Q: A lone tryptophan sits on a strand of the target, UPF0145 protein Ta0182, within the site covered by a 69-residue minibinder.

The target sequence: MSDVIMVNTEYIPGKRIVKVFGTIWGITVRSRGLGGNLVAGLRSLAGGEIKEYTKMLSDARNTAMERLQSAAEQIGANAVINVRFDSSDIGQVMTEIVAYGTAVLVEDVTDNIQRVGLS

The starting binder: PFGAAGFESLKEIRDYRRNLKLLFPEFMKELKKKYPGEVPKMSDQEIENKFKQWLKDNGLYSYAEVIEQ

In silico complex, binder last:
């Protein structure tokens, strides 16, 4: 079970950053299932092929995210901020998906929410 | 756009991704030579599996690890 917080923002409400480890990433590569020209394929794909491709992208994104989380755990980070995704094709055969962000160590802020900006 | 880690860490990500993309054409040249006329009949999954093994055979384990089975 992982306790690593993953956010696409530069800070986490209620937490403060006490250490910055640097940029980490998780990468996965997966075949597209029915290859070839993706642009031409999208215009001519049957509904089943579109669902298969969408599922592949979703699964690959989740795998990249899991790998990013594992990278954070390995270096002792308890959060990753500024999480971003990027993807690209490899030879019209495979899709590469990258998740990356800044690995940090955070701790709870001793102030309650009323003092931190809800006044 | 990436975060507090700085540009050198981003360069490492870009270089890794670029290298992976450059390795694939080299693999495809060897695959076509080994299996003349057969590559157009191969599925994307079969090509992916062979690419991963080719990377391992060439000692490129850090690149092979990102390819899902």
């Amino acid at each position: 079970m992982s306790d690593v917080i993953m956010v696409n923002t530069e800070y986490i409400p209620g937490k403060r950053i006490v250490k910055v480890f640097g940029t980490i990433w998780g990468i996965t590569v997966r075949s597209r299932g029915l290859g070839g020209n993706l642009v031409a394929g999208l215009r001519s794909l049957a509904g089943g092929e579109i669902k298969e491709y969408t599922k592949m992208l979703s699964d690959a994104r989740n795998t990249a995210m899991e790998r990013l989380q594992s990278a954070a755990e390995q270096i002792g980070a308890n959060a990753v901020i500024n999480v971003r995704f990027d993807s690209s094709d490899i030879g019209q055969v495979m899709t590469e998906i990258v998740a990356y962000g800044t690995a940090v160590l955070v701790e709870d802020v001793t102030d309650n929410i009323q003092r931190v900006g809800l006044s | 756009p990436f975060g507090a880690a700085g540009f050198e860490s981003l360069k490492e990500i870009r270089d890794y991704r670029r290298n992976l993309k450059l390795l694939f054409p080299e693999f495809m040249k060897e695959l076509k030579k080994k299996y003349p006329g057969e590559v157009p009949k191969m599925s994307d999954q079969e090509i992916e599996n062979k690419f991963k093994q080719w990377l391992k055979d060439n000692g490129l384990y850090s690149y092979a690890e990102v390819i899902e089975q």

How are its mutants judged?

A: Each is compared with the parent, the best design so far. The structures and every shift in binding come from computation, not measurement.

Q: The binder's Glu12 and Glu65 only graze the target's Trp25 and Arg67, respectively. With isoleucine in place of Glu12 and leucine in place of Glu65, does the binder become less sticky?

A: Yes, far less sticky by prediction, with no reliable binding arrangement. Trading charges for greasy groups at the rim may be costly, but such faint contacts explain little.

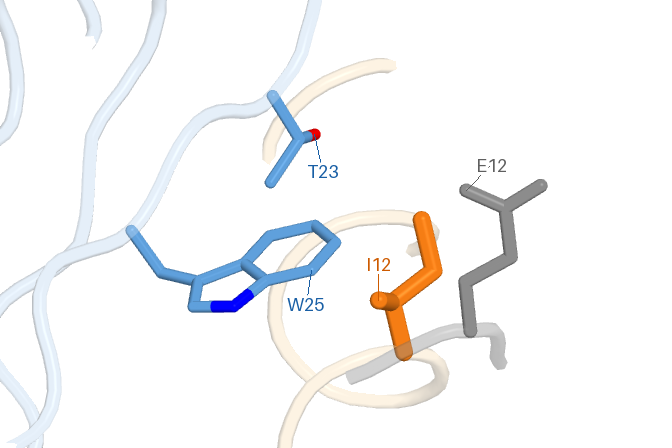
Isoleucine in place of Glu12 near target Thr23 and Trp25, with the old side chain gray, the new one orange and target residues blue. In every panel, a dashed line is a polar contact in that particular model; some don't hold up in repeat predictions, and the text doesn't count them.

Q: Phe24, on the binder's first helix, nestles against the target's Ile90, Gly91, Val93 and Met94. How would binding shift with valine in its place?

A: It would likely weaken sharply, and the model finds no convincing fit. Valine is probably too small to cover this hydrophobic patch as the ring does.

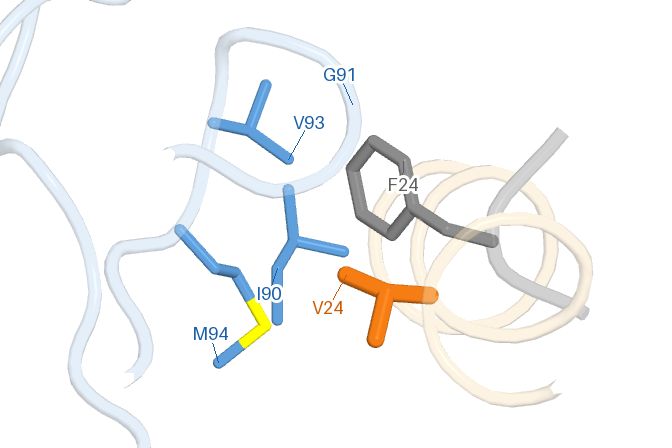
Valine in place of Phe24, with target Ile90, Gly91, Val93 and Met94.

Q: On the binder's second helix, Asp44 hydrogen-bonds to the backbone of target Gly35 and touches Val93, while Phe51 rests on target Met94. How do glutamine in place of Asp44 and tryptophan in place of Phe51 look?

A: Poor; predicted binding deteriorates greatly, and the binder's placement is uncertain. Both side chains grow, so crowding is plausible, though neither can be singled out.

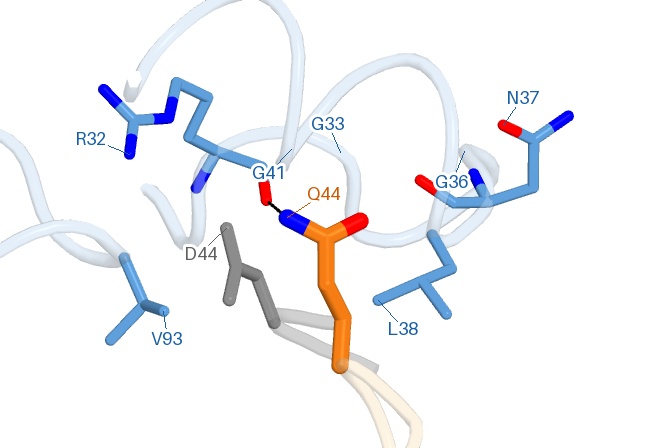
Glutamine in place of Asp44, near target Gly33, Gly36 and Val93.

Q: The binder's Arg17 forms salt bridges with target Asp86 and Glu96 and touches Val98. Its Gly6 and Glu65 merely brush target Thr23 and Arg67. If we swap in asparagine for Gly6, valine for Arg17 and aspartate for Glu65, does it hold on differently?

A: Yes, it is predicted to lose hold badly, with no dependable complex. Losing the positive partner of two target acids is a likely cause, although the other mutations may contribute.

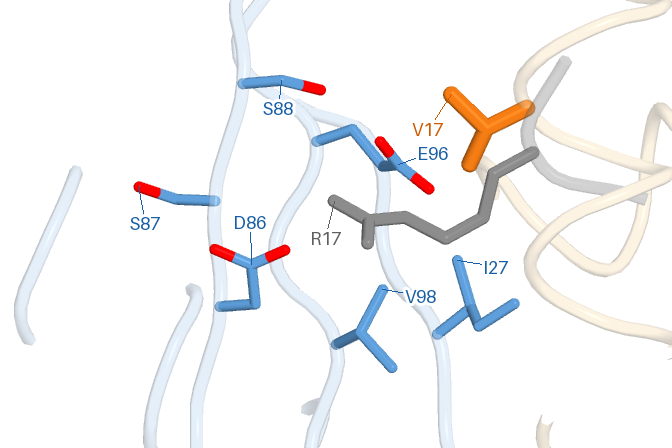
Valine in place of Arg17, overlaid on the parent's pose beside target Asp86, Glu96 and Val98.

Q: The binder's Phe7 makes no lasting contact with the target. With histidine in its place, does the binder become less sticky?

A: No, it is modelled as about equally sticky. His7 finds no steady partner either, which may be why. Elsewhere, binder Asp44 gains a hydrogen bond to the backbone of target Gly33, and binder Val66 meets target Val29, but the parent stays.

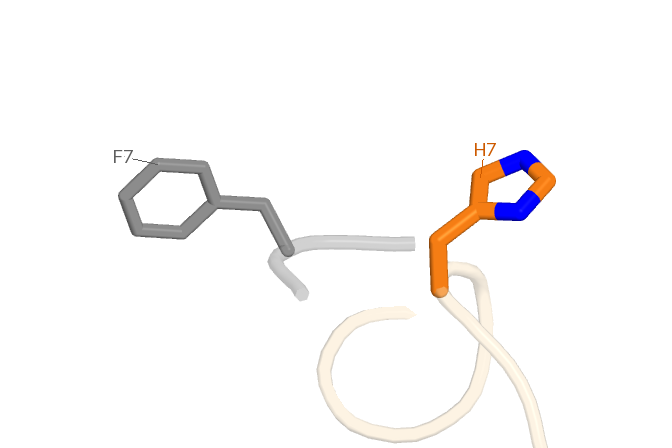
Histidine in place of Phe7, with the parent overlaid on the mutant's pose and no target residue close enough to draw.

Q: The binder's Gln45 and Glu48 hydrogen-bond to target Ser31, with Glu48 also lying against target Arg30 and Met94. Its Glu12 skims target Trp25. How would binding shift with phenylalanine in place of Glu12, serine in place of Gln45 and tyrosine in place of Glu48?

A: It would likely weaken a great deal, and no clear docking emerges. A short serine and a bulky tyrosine may dismantle the bonds to Ser31, though Phe12 could share the blame.

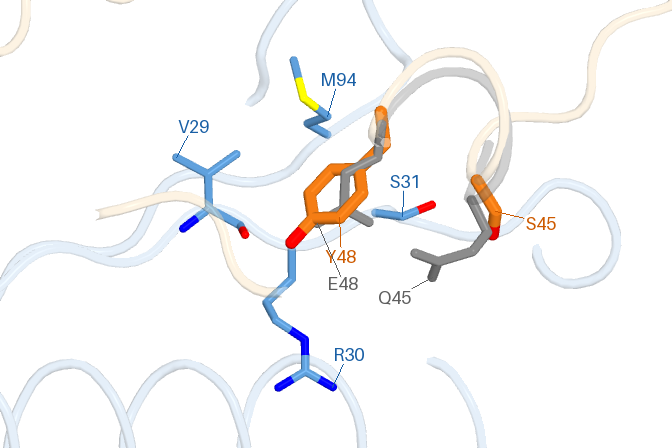
Tyrosine in place of Glu48 and serine in place of Gln45, near target Arg30, Ser31 and Met94.

Q: The binder's Leu10 touches target Thr23, its Asp44 meets Gly35 and Val93, and its Ile67 leans on Val29. How do valine in place of Leu10, serine in place of Asp44 and leucine in place of Ile67 look?

A: Poor; computed binding falls steeply, leaving no trustworthy arrangement. Altered hydrophobic shapes or a lost hydrogen bond could be responsible, and this mutant alone cannot separate them.

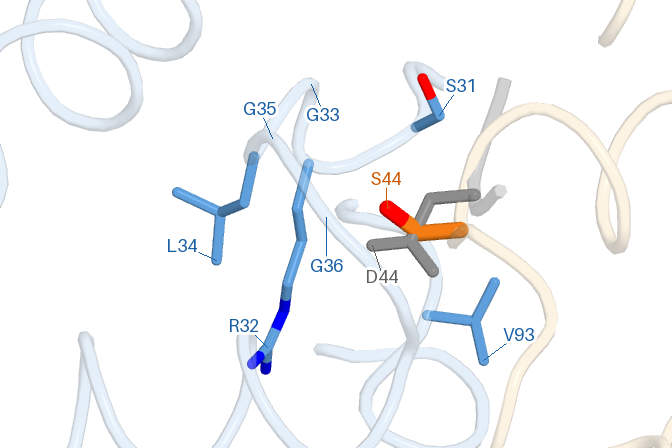
Serine in place of Asp44 in the triple mutant, near target Gly33, Gly35 and Val93.

Q: If we swap in only serine for Asp44, the residue bonded to target Gly35, does the binder hold on any differently?

A: Not really; the prediction is much as before, so the parent stays. Ser44 gives up that bond and sits against target Ser31 and Val93. The bond seems dispensable, which points to Val10, Leu67 or the combination in the previous mutant.

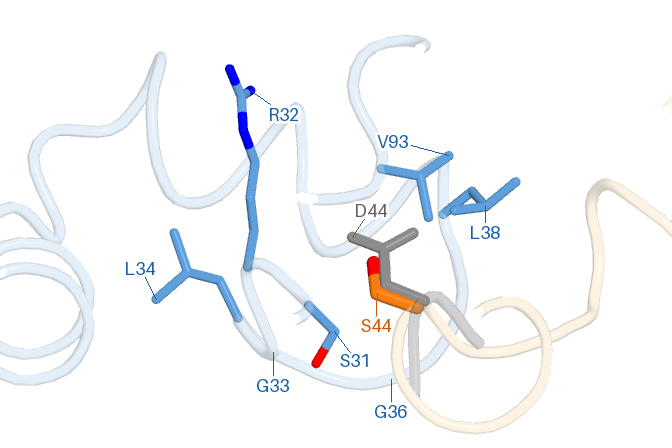
Serine alone in place of Asp44, near target Ser31, Gly33 and Val93.

Q: The binder's Leu20 contacts target Ile90, its Ile47 contacts Val93, and its Pro1 has no steady partner. With glutamine in place of Pro1, valine in place of Leu20 and phenylalanine in place of Ile47, does it become less sticky?

A: Yes, much less sticky in the model, without a settled position. Shrinking one side chain and enlarging another may spoil the fit around the same hydrophobic patch, though no mutation is isolated.

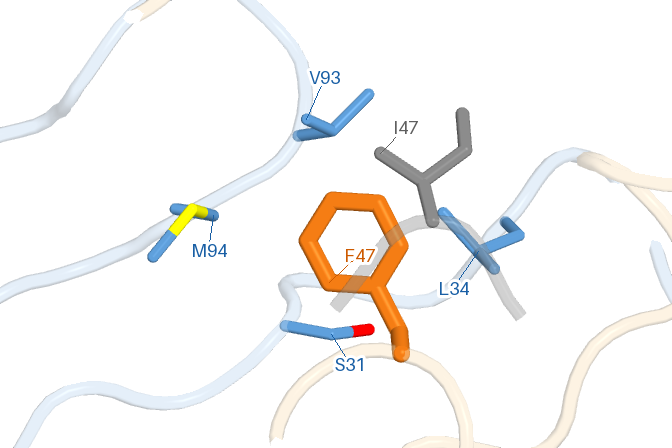
Phenylalanine in place of Ile47, near target Ser31, Leu34, Val93 and Met94.

Q: The binder's Ser9, Phe51 and Ile67 touch target Thr23, Met94 and Val29, respectively. How would binding shift with threonine in place of Ser9, tyrosine in place of Phe51 and valine in place of Ile67?

A: It would probably not shift, and the parent is retained. All three keep their partners, and Thr9 also reaches target Trp25, while binder Glu68 stops packing against target Thr63. These conservative mutations apparently preserve the fit.

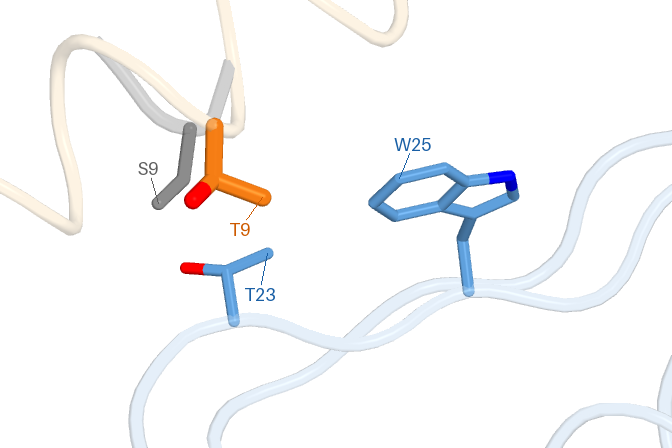
Threonine in place of Ser9, with target Thr23 and Trp25.

Q: Back to the binder's Phe24, on the target patch around Ile90, and its Asp44, beside target Gly35: how do tyrosine in place of Phe24 and serine in place of Asp44 look?

A: Poor; expected binding deteriorates severely, with no credible complex. Ser44 alone is neutral, so tyrosine is the likely culprit. Its hydroxyl may be too bulky or too polar for the patch.

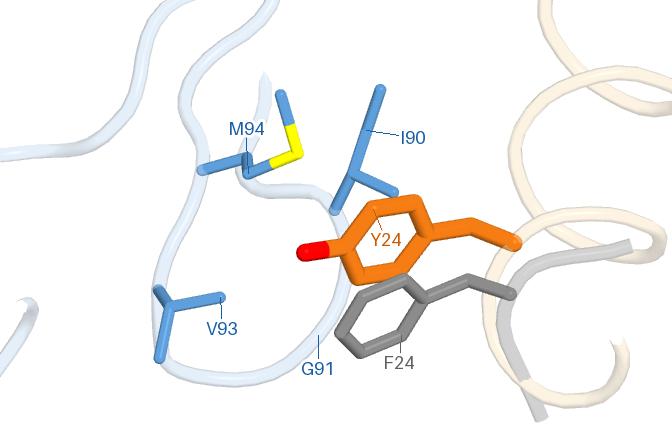
Tyrosine in place of Phe24, with target Ile90, Gly91, Val93 and Met94.

Q: If we swap in glutamine for the binder's unengaged Pro1 and lysine for its Ile67, which lies on target Val29, does it hold on differently?

A: Yes, its predicted hold is far weaker, and its placement is unresolved. A charged lysine probably suits Val29 poorly, though Gln1 is never tested alone.

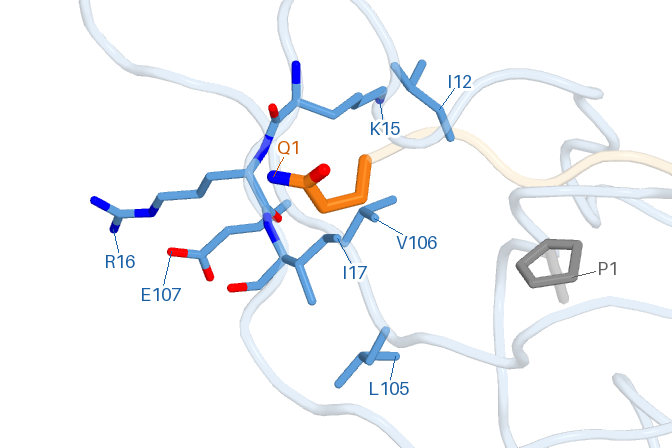
Glutamine in place of Pro1, overlaid on the parent's pose, with target Lys15, Arg16 and Glu107.

Q: With isoleucine in place of Phe24, whose ring covers target Ile90, Gly91, Val93 and Met94, does the binder become less sticky?

A: Yes, far less sticky by computation, again with no reliable fit. Taken with valine and tyrosine, this suggests that the patch needs a flat, wholly nonpolar ring.

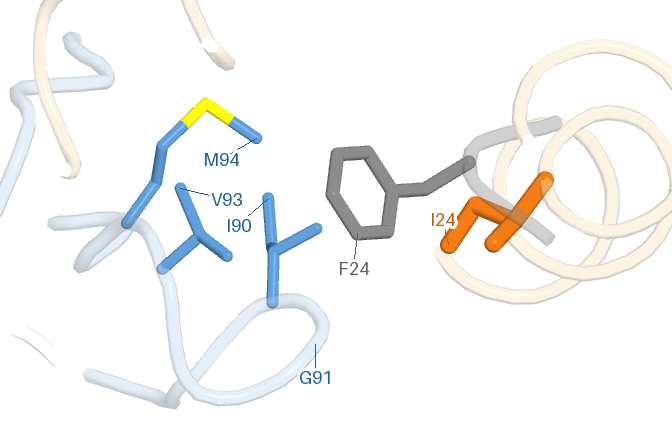
Isoleucine in place of Phe24, overlaid on the parent's pose beside target Ile90, Gly91, Val93 and Met94.

Q: The binder's Glu8 has no stable contact, and its Asp44 meets target Gly35 and Val93. How would binding shift with glycine in place of Glu8 and asparagine in place of Asp44?

A: It would probably strengthen, and this mutant becomes the parent. Gly8 pairs backbone to backbone with target Thr23, while Asn44 keeps only Val93. The binder's Ala4 gains a backbone bond to target Ile27, its Ala4 and Ala5 settle against target Arg67, and its Ser9 leaves Thr23. Glycine's flexibility may let this stretch lie along the target strand, but neither mutation is tested alone.

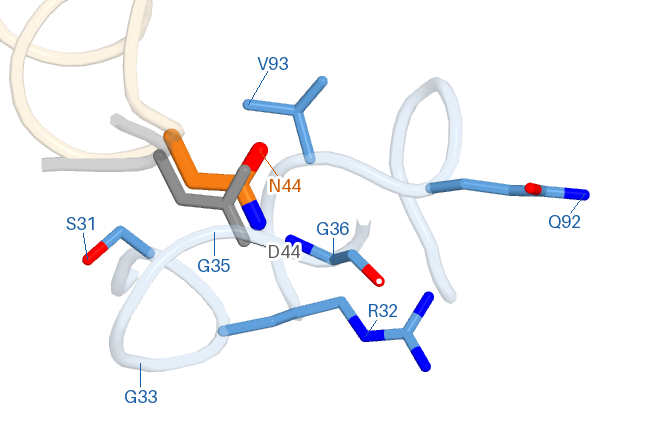
Asparagine in place of Asp44, near target Gly33, Gly35 and Val93.

Q: In this parent, Ile13 rests against target Trp25. How does leucine in its place look?

A: Promising: predicted binding improves, and the mutation is carried forward. Leu13 keeps Trp25 and adds target Val98 and Tyr100. Branching farther from the backbone probably lets it spread across more of the sheet.

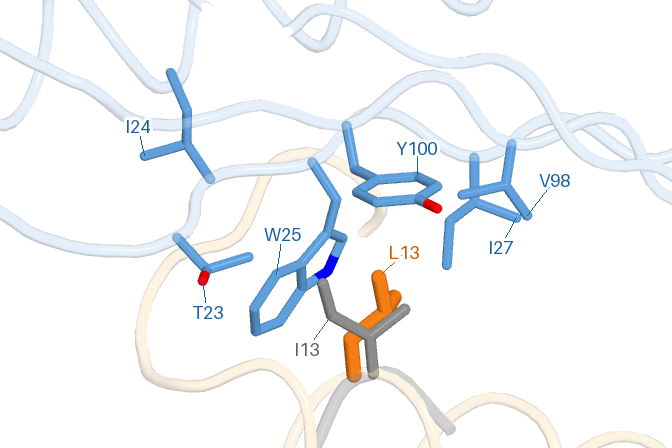
Leucine in place of Ile13, with target Trp25, Val98 and Tyr100.

Q: The parent's Phe2 has no steady partner, and its Phe7 now touches target Ile24 and Ile75. Its Glu68 hydrogen-bonds to target Thr28 and Thr63, pairs with the Val29 backbone and forms a salt bridge with Arg30. If we swap in leucine for Phe2, histidine for Phe7 and aspartate for Glu68, does it hold on differently?

A: Yes, it is predicted to hold on better, and all three are kept. Leu2 reaches target Trp25, and His7 retains Ile24 and Ile75. Asp68 keeps Val29 and Arg30 but lets go of both threonines. Extra cover for the tryptophan may help, though the credit cannot be divided.

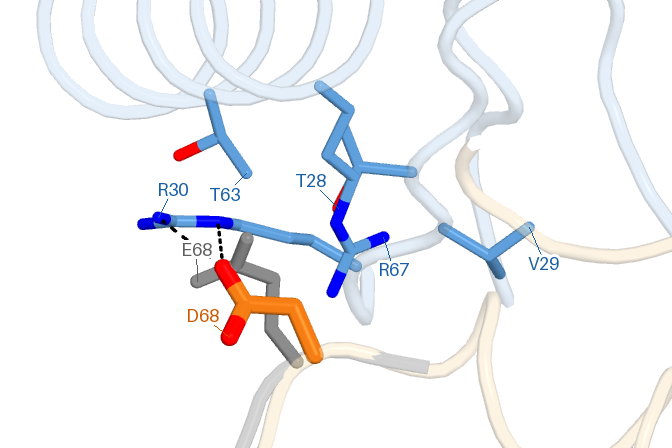
Aspartate in place of Glu68, near target Thr28, Val29, Arg30 and Thr63.

Q: Which design comes out best, and what does this target want?

A: That last mutant, with predicted binding far better than the start and a confidently modelled interface. It carries Leu2, His7, Gly8, Leu13, Asn44 and Asp68.

Its sequence: PLGAAGHGSLKELRDYRRNLKLLFPEFMKELKKKYPGEVPKMSNQEIENKFKQWLKDNGLYSYAEVIDQ

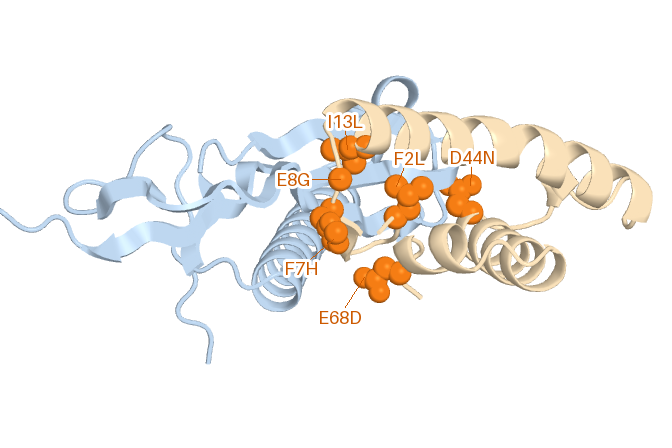
The final complex, with the target pale blue, the binder pale orange and side chains that differ from the start as orange spheres.

A: The predictions favor a binder that pairs its backbone with the target strand from Thr23 to Val29, with glycine at binder position 8 and leucines at 2 and 13 against target Trp25. They favor phenylalanine at 24, flanked by aliphatic Leu20 and Ile47 and an aromatic ring at 51, over the target's Ile90, Val93 and Met94. Position 67 suits isoleucine or valine.

Around this core, the favored design keeps Arg17 facing target Asp86 and Glu96, Gln45 and Glu48 bonded to target Ser31, and an acid at 68 beside target Arg30. Position 44 accepts small polar residues.

The clearest thing to avoid is replacing Phe24, even with tyrosine. Less certainly, since these mutations come in groups, the predictions disfavor removing Arg17, disrupting the bonds to Ser31, adding much bulk at 47 or 51, making 12 hydrophobic or putting a charge at 67.